# Fitting an antibody Fv to an XRE family transcriptional regulator

How can antibody loops grip a surface where charged side chains, small polar groups and exposed backbone are interspersed with hydrophobic ones? Each polar group that gets buried gives up water and needs a new partner. That is the problem posed by this site of helices and loops on an XRE family transcriptional regulator from Cyanophyceae. All structures and binding outcomes here are computed, not measured.

Target sequence: MNANDLKQDAPEITLESLIETSGKTQRELGIALGVTELTIRNWAKRRKIPRLDNAAALAAELGVSLKTLTRSLQIDVARVPDDTRYPSDD

Starting Fv: VH: QVQLQQSGSELVRPGASVKLSCKASGYTFTRFFMHWVKQRPGQGLEWIGTIVPRSGKTYYDEKFKNKATLTVDTSSSTAFMQLSSLTSEDSAVYFCTRLAQPGLPDGRSSYWGQGTLVTVSA VL: QAVVTQESALTTSPGETVTLTCRSSTGAFDDVSSVNWVQEKPDHFFTGLIGDTTHRNPGVPARFSGSLIGHKAALTITGAQTEDESVYFCALVHLTVLVFGGGTKLTVL

Modelled complex:
Amino acid sequence: MNANDLKQDAPEITLESLIETSGKTQRELGIALGVTELTIRNWAKRRKIPRLDNAAALAAELGVSLKTLTRSLQIDVARVPDDTRYPSDD
Amino acid sequence: QVQLQQSGSELVRPGASVKLSCKASGYTFTRFFMHWVKQRPGQGLEWIGTIVPRSGKTYYDEKFKNKATLTVDTSSSTAFMQLSSLTSEDSAVYFCTRLAQPGLPDGRSSYWGQGTLVTVSA
Amino acid sequence: QAVVTQESALTTSPGETVTLTCRSSTGAFDDVSSVNWVQEKPDHFFTGLIGDTTHRNPGVPARFSGSLIGHKAALTITGAQTEDESVYFCALVHLTVLVFGGGTKLTVL
Repeated sequence: MNANDLKQDAPEITLESLIETSGKTQRELGIALGVTELTIRNWAKRRKIPRLDNAAALAAELGVSLKTLTRSLQIDVARVPDDTRYPSDD
Repeated sequence: QVQLQQSGSELVRPGASVKLSCKASGYTFTRFFMHWVKQRPGQGLEWIGTIVPRSGKTYYDEKFKNKATLTVDTSSSTAFMQLSSLTSEDSAVYFCTRLAQPGLPDGRSSYWGQGTLVTVSA
Repeated sequence: QAVVTQESALTTSPGETVTLTCRSSTGAFDDVSSVNWVQEKPDHFFTGLIGDTTHRNPGVPARFSGSLIGHKAALTITGAQTEDESVYFCALVHLTVLVFGGGTKLTVL
């Protein structure tokens, strides 16, 4: 699979769509992350990009991987490897 | 306990419009998408569109963009689909369904309405 | 646009294990996708079996299970029964977009 196939076949993932899928409001996310609702709106409207610590907290709150969260910010992560999980050693 | 109760069958003439309803119970209506689906006799399932009840935002398959209009009434936990300019191609059973949503751990089950038969007869 | 592919028909016997598969043209399933398995019974009656790829709906018999096998989602019926003769649809939800497979007709002889 090449990069053009991924771009052509993949629906657009946006932070707005992840928030919709989570069933949470931007106000609820602001409370959970300790930021203002305006800060969440600015991220969702792509007026600002969250710092990495806020991005990680946001991904956790939305129940998605950081790679997926980064895609929702319209940053190309196709070449970023997934975390590889070894078979359980227990 | 989750139920999606759809309105009764419709017999309509070509060119008319019809508005179908889907009353949800047993869950928080505004937390889940509602999907609408068409099945013609002897055929598979076609996605018509999806509505986000909290915002009223809608997403349609291109085939249905000028045919279907999705709305909700959150106070009654009811979703609606209006079909316009009906033709014989619109004769089908129509379903509302609440499918599992990624990112919602308490919403992993899927539920279907019983279907509403729409017959368009000249 | 994604295309979801299922076997058109499978035949099994009572007591046997059968696996139905569901493949998306867009590749492997990710954390914004959900595979739902739906059984069509007579008179256009649809019953959700599996949601979120692996989660069995309340009241669904334990012989039904959902999993990922390689690039495919799978519905496995362990110990098929004659009443399982039905059409089974795979429904892929990606964010707000829903795509159905063509359905698998399962015959239990």

Numbering is sequential along each chain. Binder residues carry the prefix VH or VL, and unprefixed residues are the target's. Each mutant is made from, and compared with, the working design, meaning the best so far.

## VH F33G / VL D31Y

Q: Is a gain, a loss or no change predicted from VH F33G / VL D31Y?

A: A large loss, so the starting design stays. VH Phe33 rests against Glu20 and Thr21. VL Asp31 lies against Val64 and Thr68, and hydrogen-bonds to Thr68 and to both the side chain and backbone of Ser65. The mutant has no reliable pose. Glycine removes a contact surface and tyrosine puts a bulky ring in a compact polar network, so either could be responsible.

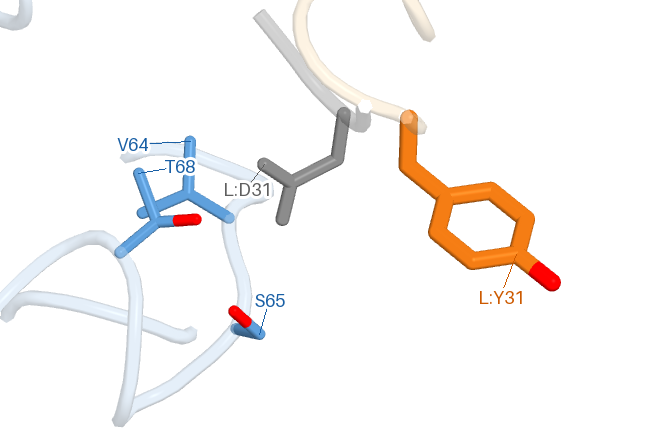
VL D31Y, overlaid on the earlier pose near Val64, Ser65 and Thr68, with the old side chain gray, the new one orange and target residues blue. Only one of the repeated predictions is pictured each time, with dashes for its possible hydrogen bonds; a bond that most other predictions lack is treated as absent in the text.

## VH F33L / VL L95S

Q: Would VH F33L / VL L95S be worth keeping for predicted binding?

A: Not especially; it barely changes, and the pair is set aside. VH Leu33 only grazes Glu20 and Thr21. VL Ser95 trades leucine's contact with Ile13 and Ser17 for a hydrogen bond to Ser17. The binder shifts, and VH Lys57 gains a salt bridge to Glu16. Polar gains may offset the lost packing.

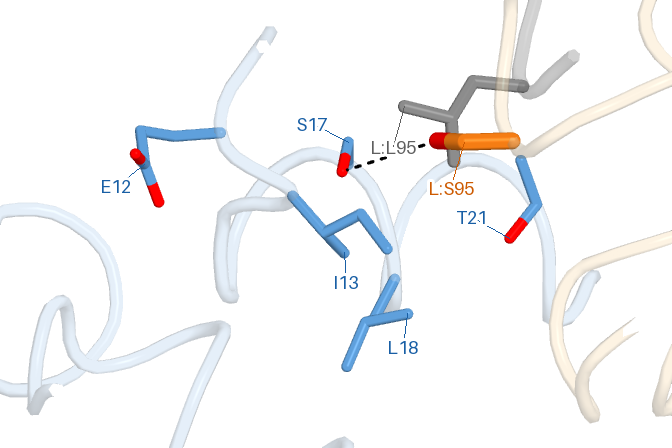
VL L95S beside Ile13, Ser17 and Thr21.

## VH R31N

Q: Is VH R31N likely to strengthen binding?

A: No, it is predicted to weaken it, and is dropped. VH Arg31, in CDR-H1, only brushes Gly23, yet with asparagine no dependable pose emerges. So light a contact does not explain the loss, though arginine's reach or charge may matter.

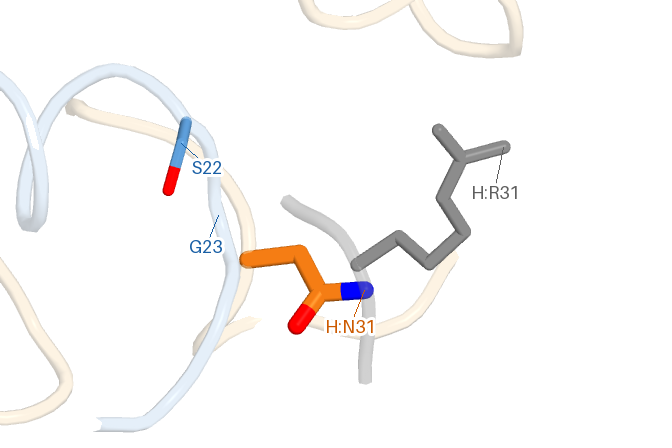
VH R31N near Ser22 and Gly23.

## VH P105R

Q: What is the expected net effect of VH P105R on binding?

A: A net gain, and this becomes the working design. Neither residue makes steady target contact from this CDR-H3 position. The one new interaction brings VH Arg31 near the like-charged Lys24, so the contacts offer no explanation. Removing proline's backbone constraint may let the loop settle differently.

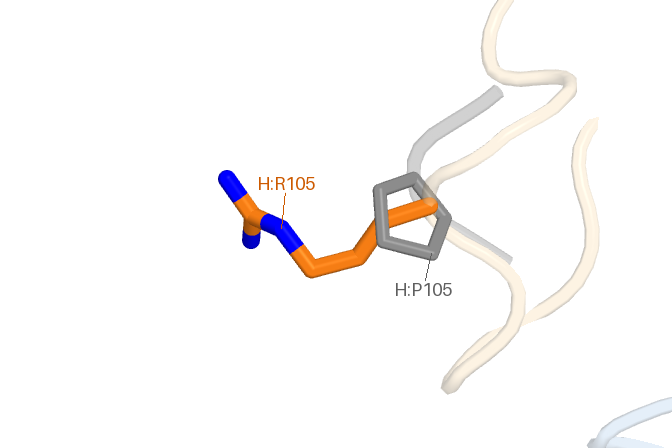
VH P105R, with no target residue close enough to draw.

## VH Q101H / VL T26K

Q: Is VH Q101H / VL T26K bad news for predicted binding?

A: Yes, it is, and the working design stays. VH Gln101, in CDR-H3, hydrogen-bonds to the backbone of Thr21, whereas histidine merely leans against that residue. VL position 26 makes no steady contact before or after. The binder moves, taking VH Arg31 away from Lys24. The lost bond is a plausible cause, but is not tested alone.

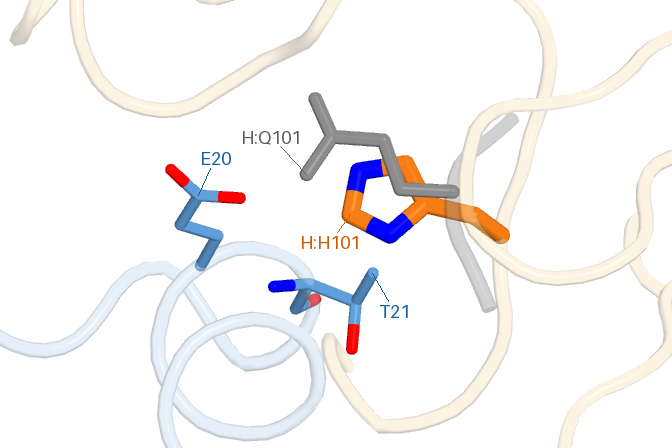
VH Q101H beside Glu20 and Thr21.

## VH Y59H / VL D31Y

Q: Do the predictions show a gain, a loss or no change from VH Y59H / VL D31Y?

A: A large loss, and both are discarded. VH Tyr59, in CDR-H2, hydrogen-bonds to Glu20, which the shorter histidine may not reach. VL Asp31 again gives up its place by Ser65 and Thr68, and again no credible pose results. Suspicion falls on VL D31Y, although both mutants carrying it have a second mutation.

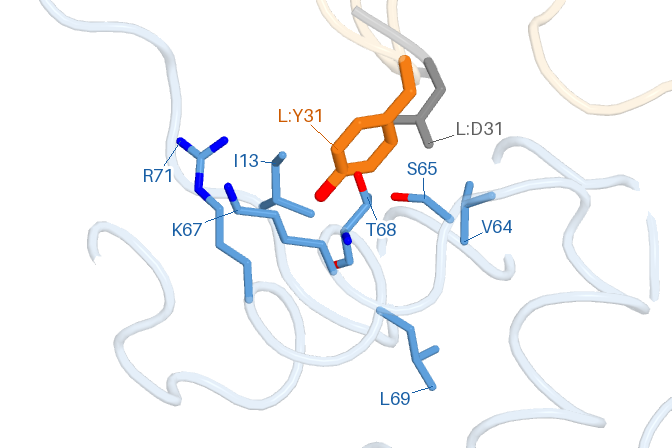
VL D31Y, overlaid on the earlier pose near Val64, Ser65, Thr68 and Arg71.

## VH Q101R

Q: Would VH Q101R be worth adopting?

A: No, predicted binding declines. Arginine keeps the hydrogen bond to the Thr21 backbone, lies against that residue and adds a bond to the Glu20 backbone. But the binder is displaced, and VH Arg31 leaves Lys24. Perhaps the longer side chain wins its local contacts at the expense of the overall fit.

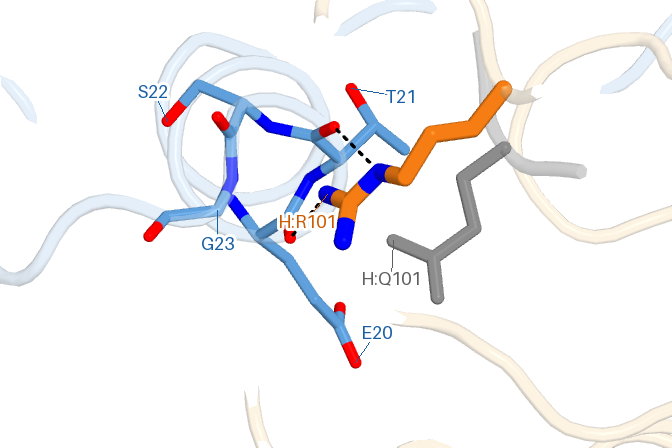
VH Q101R beside Glu20, Thr21 and Ser22.

## VL D31N

Q: Is VL D31N likely to improve binding?

A: No, it probably weakens it, so aspartate stays. Asparagine still touches Val64 and hydrogen-bonds to Thr68, but loses both bonds to Ser65. VH Arg31 also leaves Lys24. The two side chains are nearly the same size, which suggests that this spot needs a carboxylate, whose two oxygens can both accept hydrogen bonds.

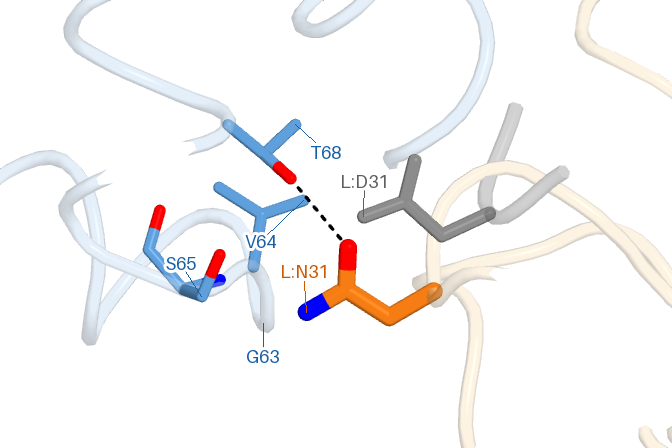
VL D31N beside Val64, Ser65 and Thr68.

## VL V35P / VL T96E

Q: What net effect on binding is modelled for VL V35P / VL T96E?

A: A net gain, and both are carried forward. VL Thr96, in CDR-L3, just skims Glu20. Glutamate hydrogen-bonds to Ser17, despite sitting near Glu20's negative charge. VH Val52 gains contact with Glu20, and VH Arg31 leaves Lys24. VL position 35 has no steady contact either way, but proline could shape CDR-L1, so the credit cannot be assigned.

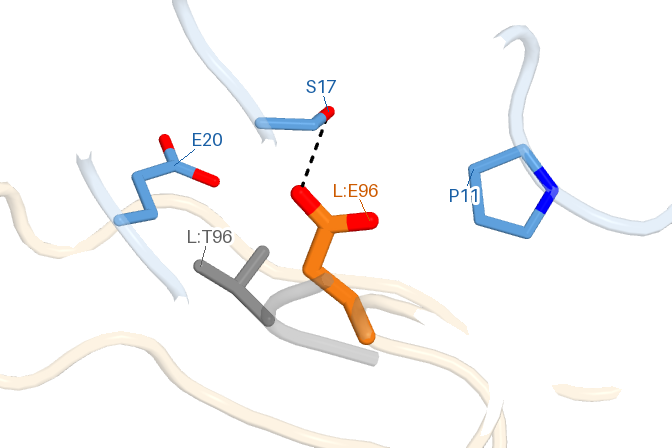
VL T96E among Pro11, Ser17 and Glu20.

## VH F33L / VL H94V

Q: Does VH F33L / VL H94V spell trouble for predicted binding?

A: No, it is good news, and the pair joins the working design. VH Leu33 again loosens the contact with Glu20 and Thr21. VL His94 brushes Ala10 and Pro11, while valine brushes only Pro11. Elsewhere, VH Arg31 gains a hydrogen bond to the Gly23 backbone, and VL Leu95 settles against Ser17. The smaller side chains may let their neighbours seat better.

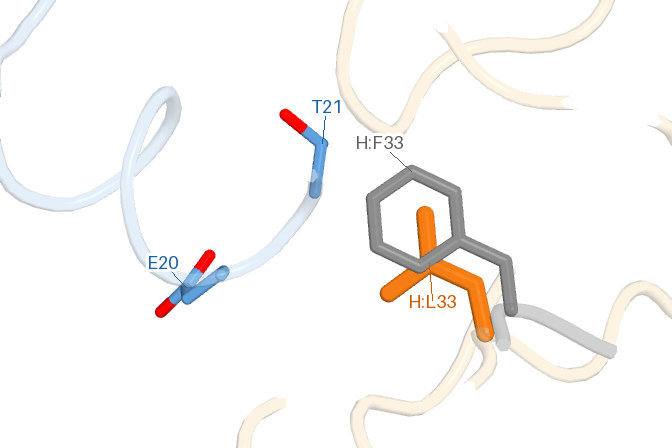
VH F33L beside Glu20 and Thr21.

## VH F32H / VH Q101R

Q: Is the forecast for VH F32H / VH Q101R a gain, a loss or no change?

A: A loss, so neither is kept. VH position 32 remains without steady contact. VH Arg101 retains glutamine's hold on Thr21, adds a hydrogen bond to its side chain and touches Ser22. As the binder repositions, VH Arg31 pairs with Glu28 and VH Ser55 replaces VH Tyr59 as a partner for Glu20, but VH Leu104 leaves Gly23 and VL Leu95 leaves Pro11. The new contacts apparently fail to repay the old.

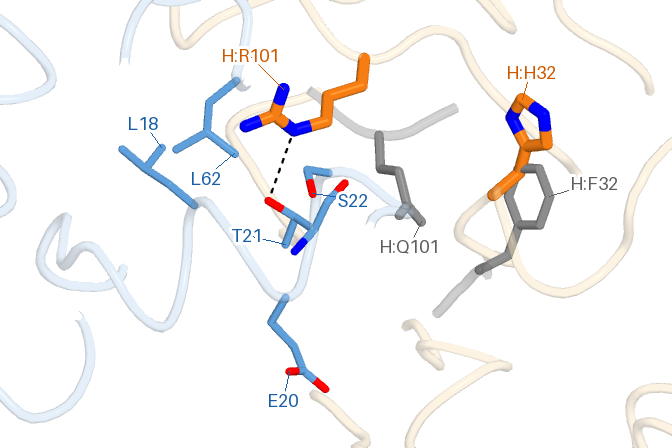
VH F32H / VH Q101R, with Glu20, Thr21, Ser22 and Leu62.

## VH Q101R / VH L104F / VL S34Y

Q: Would VH Q101R / VH L104F / VL S34Y be worth keeping?

A: No, computed binding declines. VH Arg101 bonds to the backbone of Ser22 instead of Thr21. VH Phe104 lies against Leu62 and Gly63, where leucine covered Ser22 and Gly23. VL position 34 has no steady contact in either form. In the altered pose, VH Arg54 pairs with Glu28 and VH Ser55 bonds to Glu20, but the bonds from VH Tyr59 to Glu20 and from VL Glu96 to Ser17 break. Added bulk in CDR-H3 may push the interface out of register.

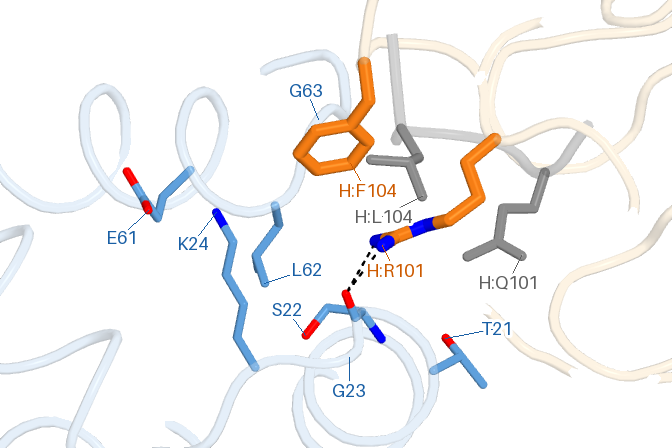
VH Q101R / VH L104F near Thr21, Ser22, Leu62 and Gly63, with the old binder overlaid on the new pose.

## VH R105Y

Q: Is VH R105Y likely to tighten binding?

A: No, it is predicted to weaken it greatly, so arginine stays. VH Arg105 has no steady contact, and tyrosine only grazes Gly63. The binder shifts: VL Asp30 gains a salt bridge to Arg71, but VH Arg31 loses Gly23, VH Val52 loses Glu20 and VH Leu104 loses Ser22. Since arginine outperforms both proline and tyrosine, its charge or flexibility may help position the loop.

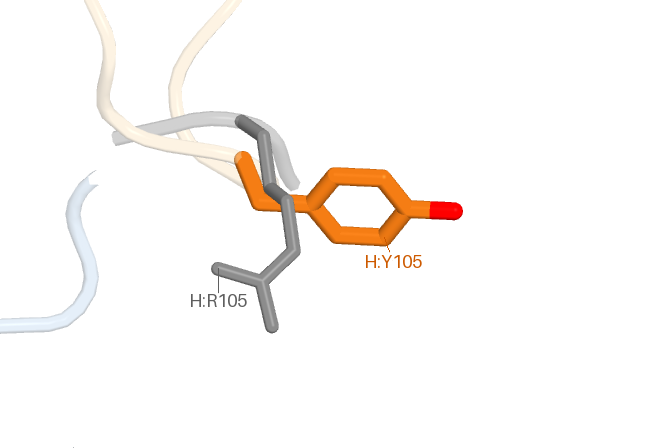
VH R105Y, with the old binder overlaid on the new pose and no target residue near enough to draw.

## VH R31L / VL E96M

Q: What is the predicted net effect of VH R31L / VL E96M?

A: A net loss, leaving the working design unchanged. VH Leu31 touches Gly23 and VL Met96 touches Ser17, but both hydrogen bonds are gone. The binder moves, VL Asp30 pairs with Arg71, and VH Leu104 loses Ser22 and Gly23. Removing the negative charge near Glu20 does not appear to compensate.

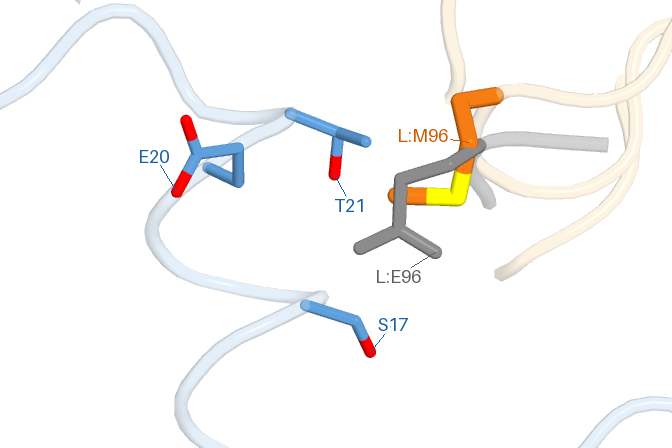
VL E96M beside Ser17, Glu20 and Thr21.

## VH R54L / VH G103S / VH L104H

Q: Is VH R54L / VH G103S / VH L104H bad news for modelled binding?

A: No, it is good news, and all three are kept. VH Gly103 only skims Thr21, Ser22 and Leu62, whereas serine nestles against Gly63 and hydrogen-bonds to its backbone. VH His104 preserves leucine's contact with Ser22 and Gly23. VH Leu54 touches Thr25 more lightly than arginine did. VL Leu95 loses Pro11, while VH Arg31 gains a salt bridge to Glu28. The new polar links plausibly help, though no mutation is isolated.

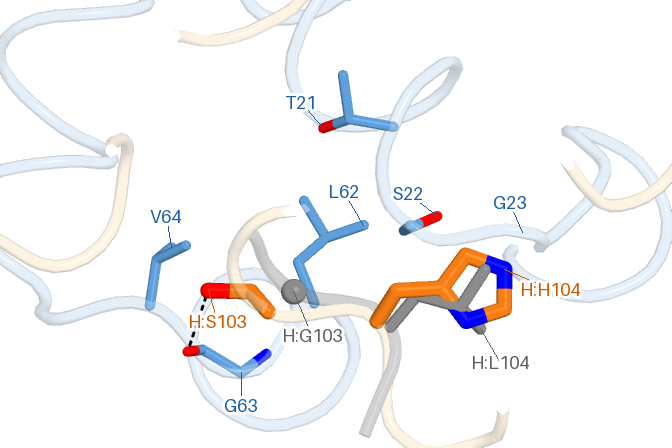
VH G103S / VH L104H near Ser22, Gly23, Leu62 and Gly63.

## What this target wants

This last mutant is the best overall, with a confidently modelled interface and far better predicted binding than the start. It carries VH F33L/R54L/G103S/L104H/P105R and VL V35P/H94V/T96E.

Final Fv: VH: QVQLQQSGSELVRPGASVKLSCKASGYTFTRFLMHWVKQRPGQGLEWIGTIVPLSGKTYYDEKFKNKATLTVDTSSSTAFMQLSSLTSEDSAVYFCTRLAQPSHRDGRSSYWGQGTLVTVSA VL: QAVVTQESALTTSPGETVTLTCRSSTGAFDDVSSPNWVQEKPDHFFTGLIGDTTHRNPGVPARFSGSLIGHKAALTITGAQTEDESVYFCALVVLEVLVFGGGTKLTVL

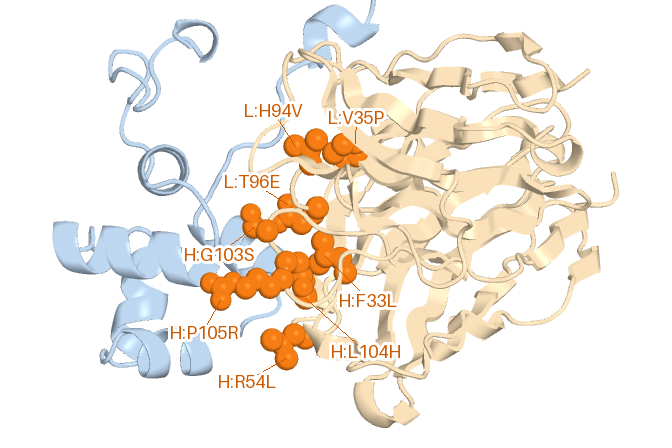
The final complex, with the target pale blue, the binder pale orange and side chains that differ from the start as orange spheres.

The predictions favor polar side chains matched to the target's exposed backbone: VH Arg31 at Gly23, VH Gln101 at Thr21, VH Ser103 at Gly63 and VH Arg105, which in the final model reaches Ala60. They favor a carboxylate at VL 31 for Ser65 and Thr68, and a hydrogen-bonding residue at VL 96 for Ser17.

The target's acids take positive or hydrogen-donating partners: VH Arg31 for Glu28, VH Lys57 for Glu16 and Glu20, and VH Tyr59 for Glu20. Modest aliphatic side chains at VL 32, 95 and 97 cover Ile13 and Pro11, while VH His104 covers Ser22 and Gly23.

The predictions argue against replacing VL Asp31 or VH Arg31, putting arginine or histidine at VH 101, or putting tyrosine at VH 105. Above all, they discourage extra local contacts that pull the rest of the interface out of place.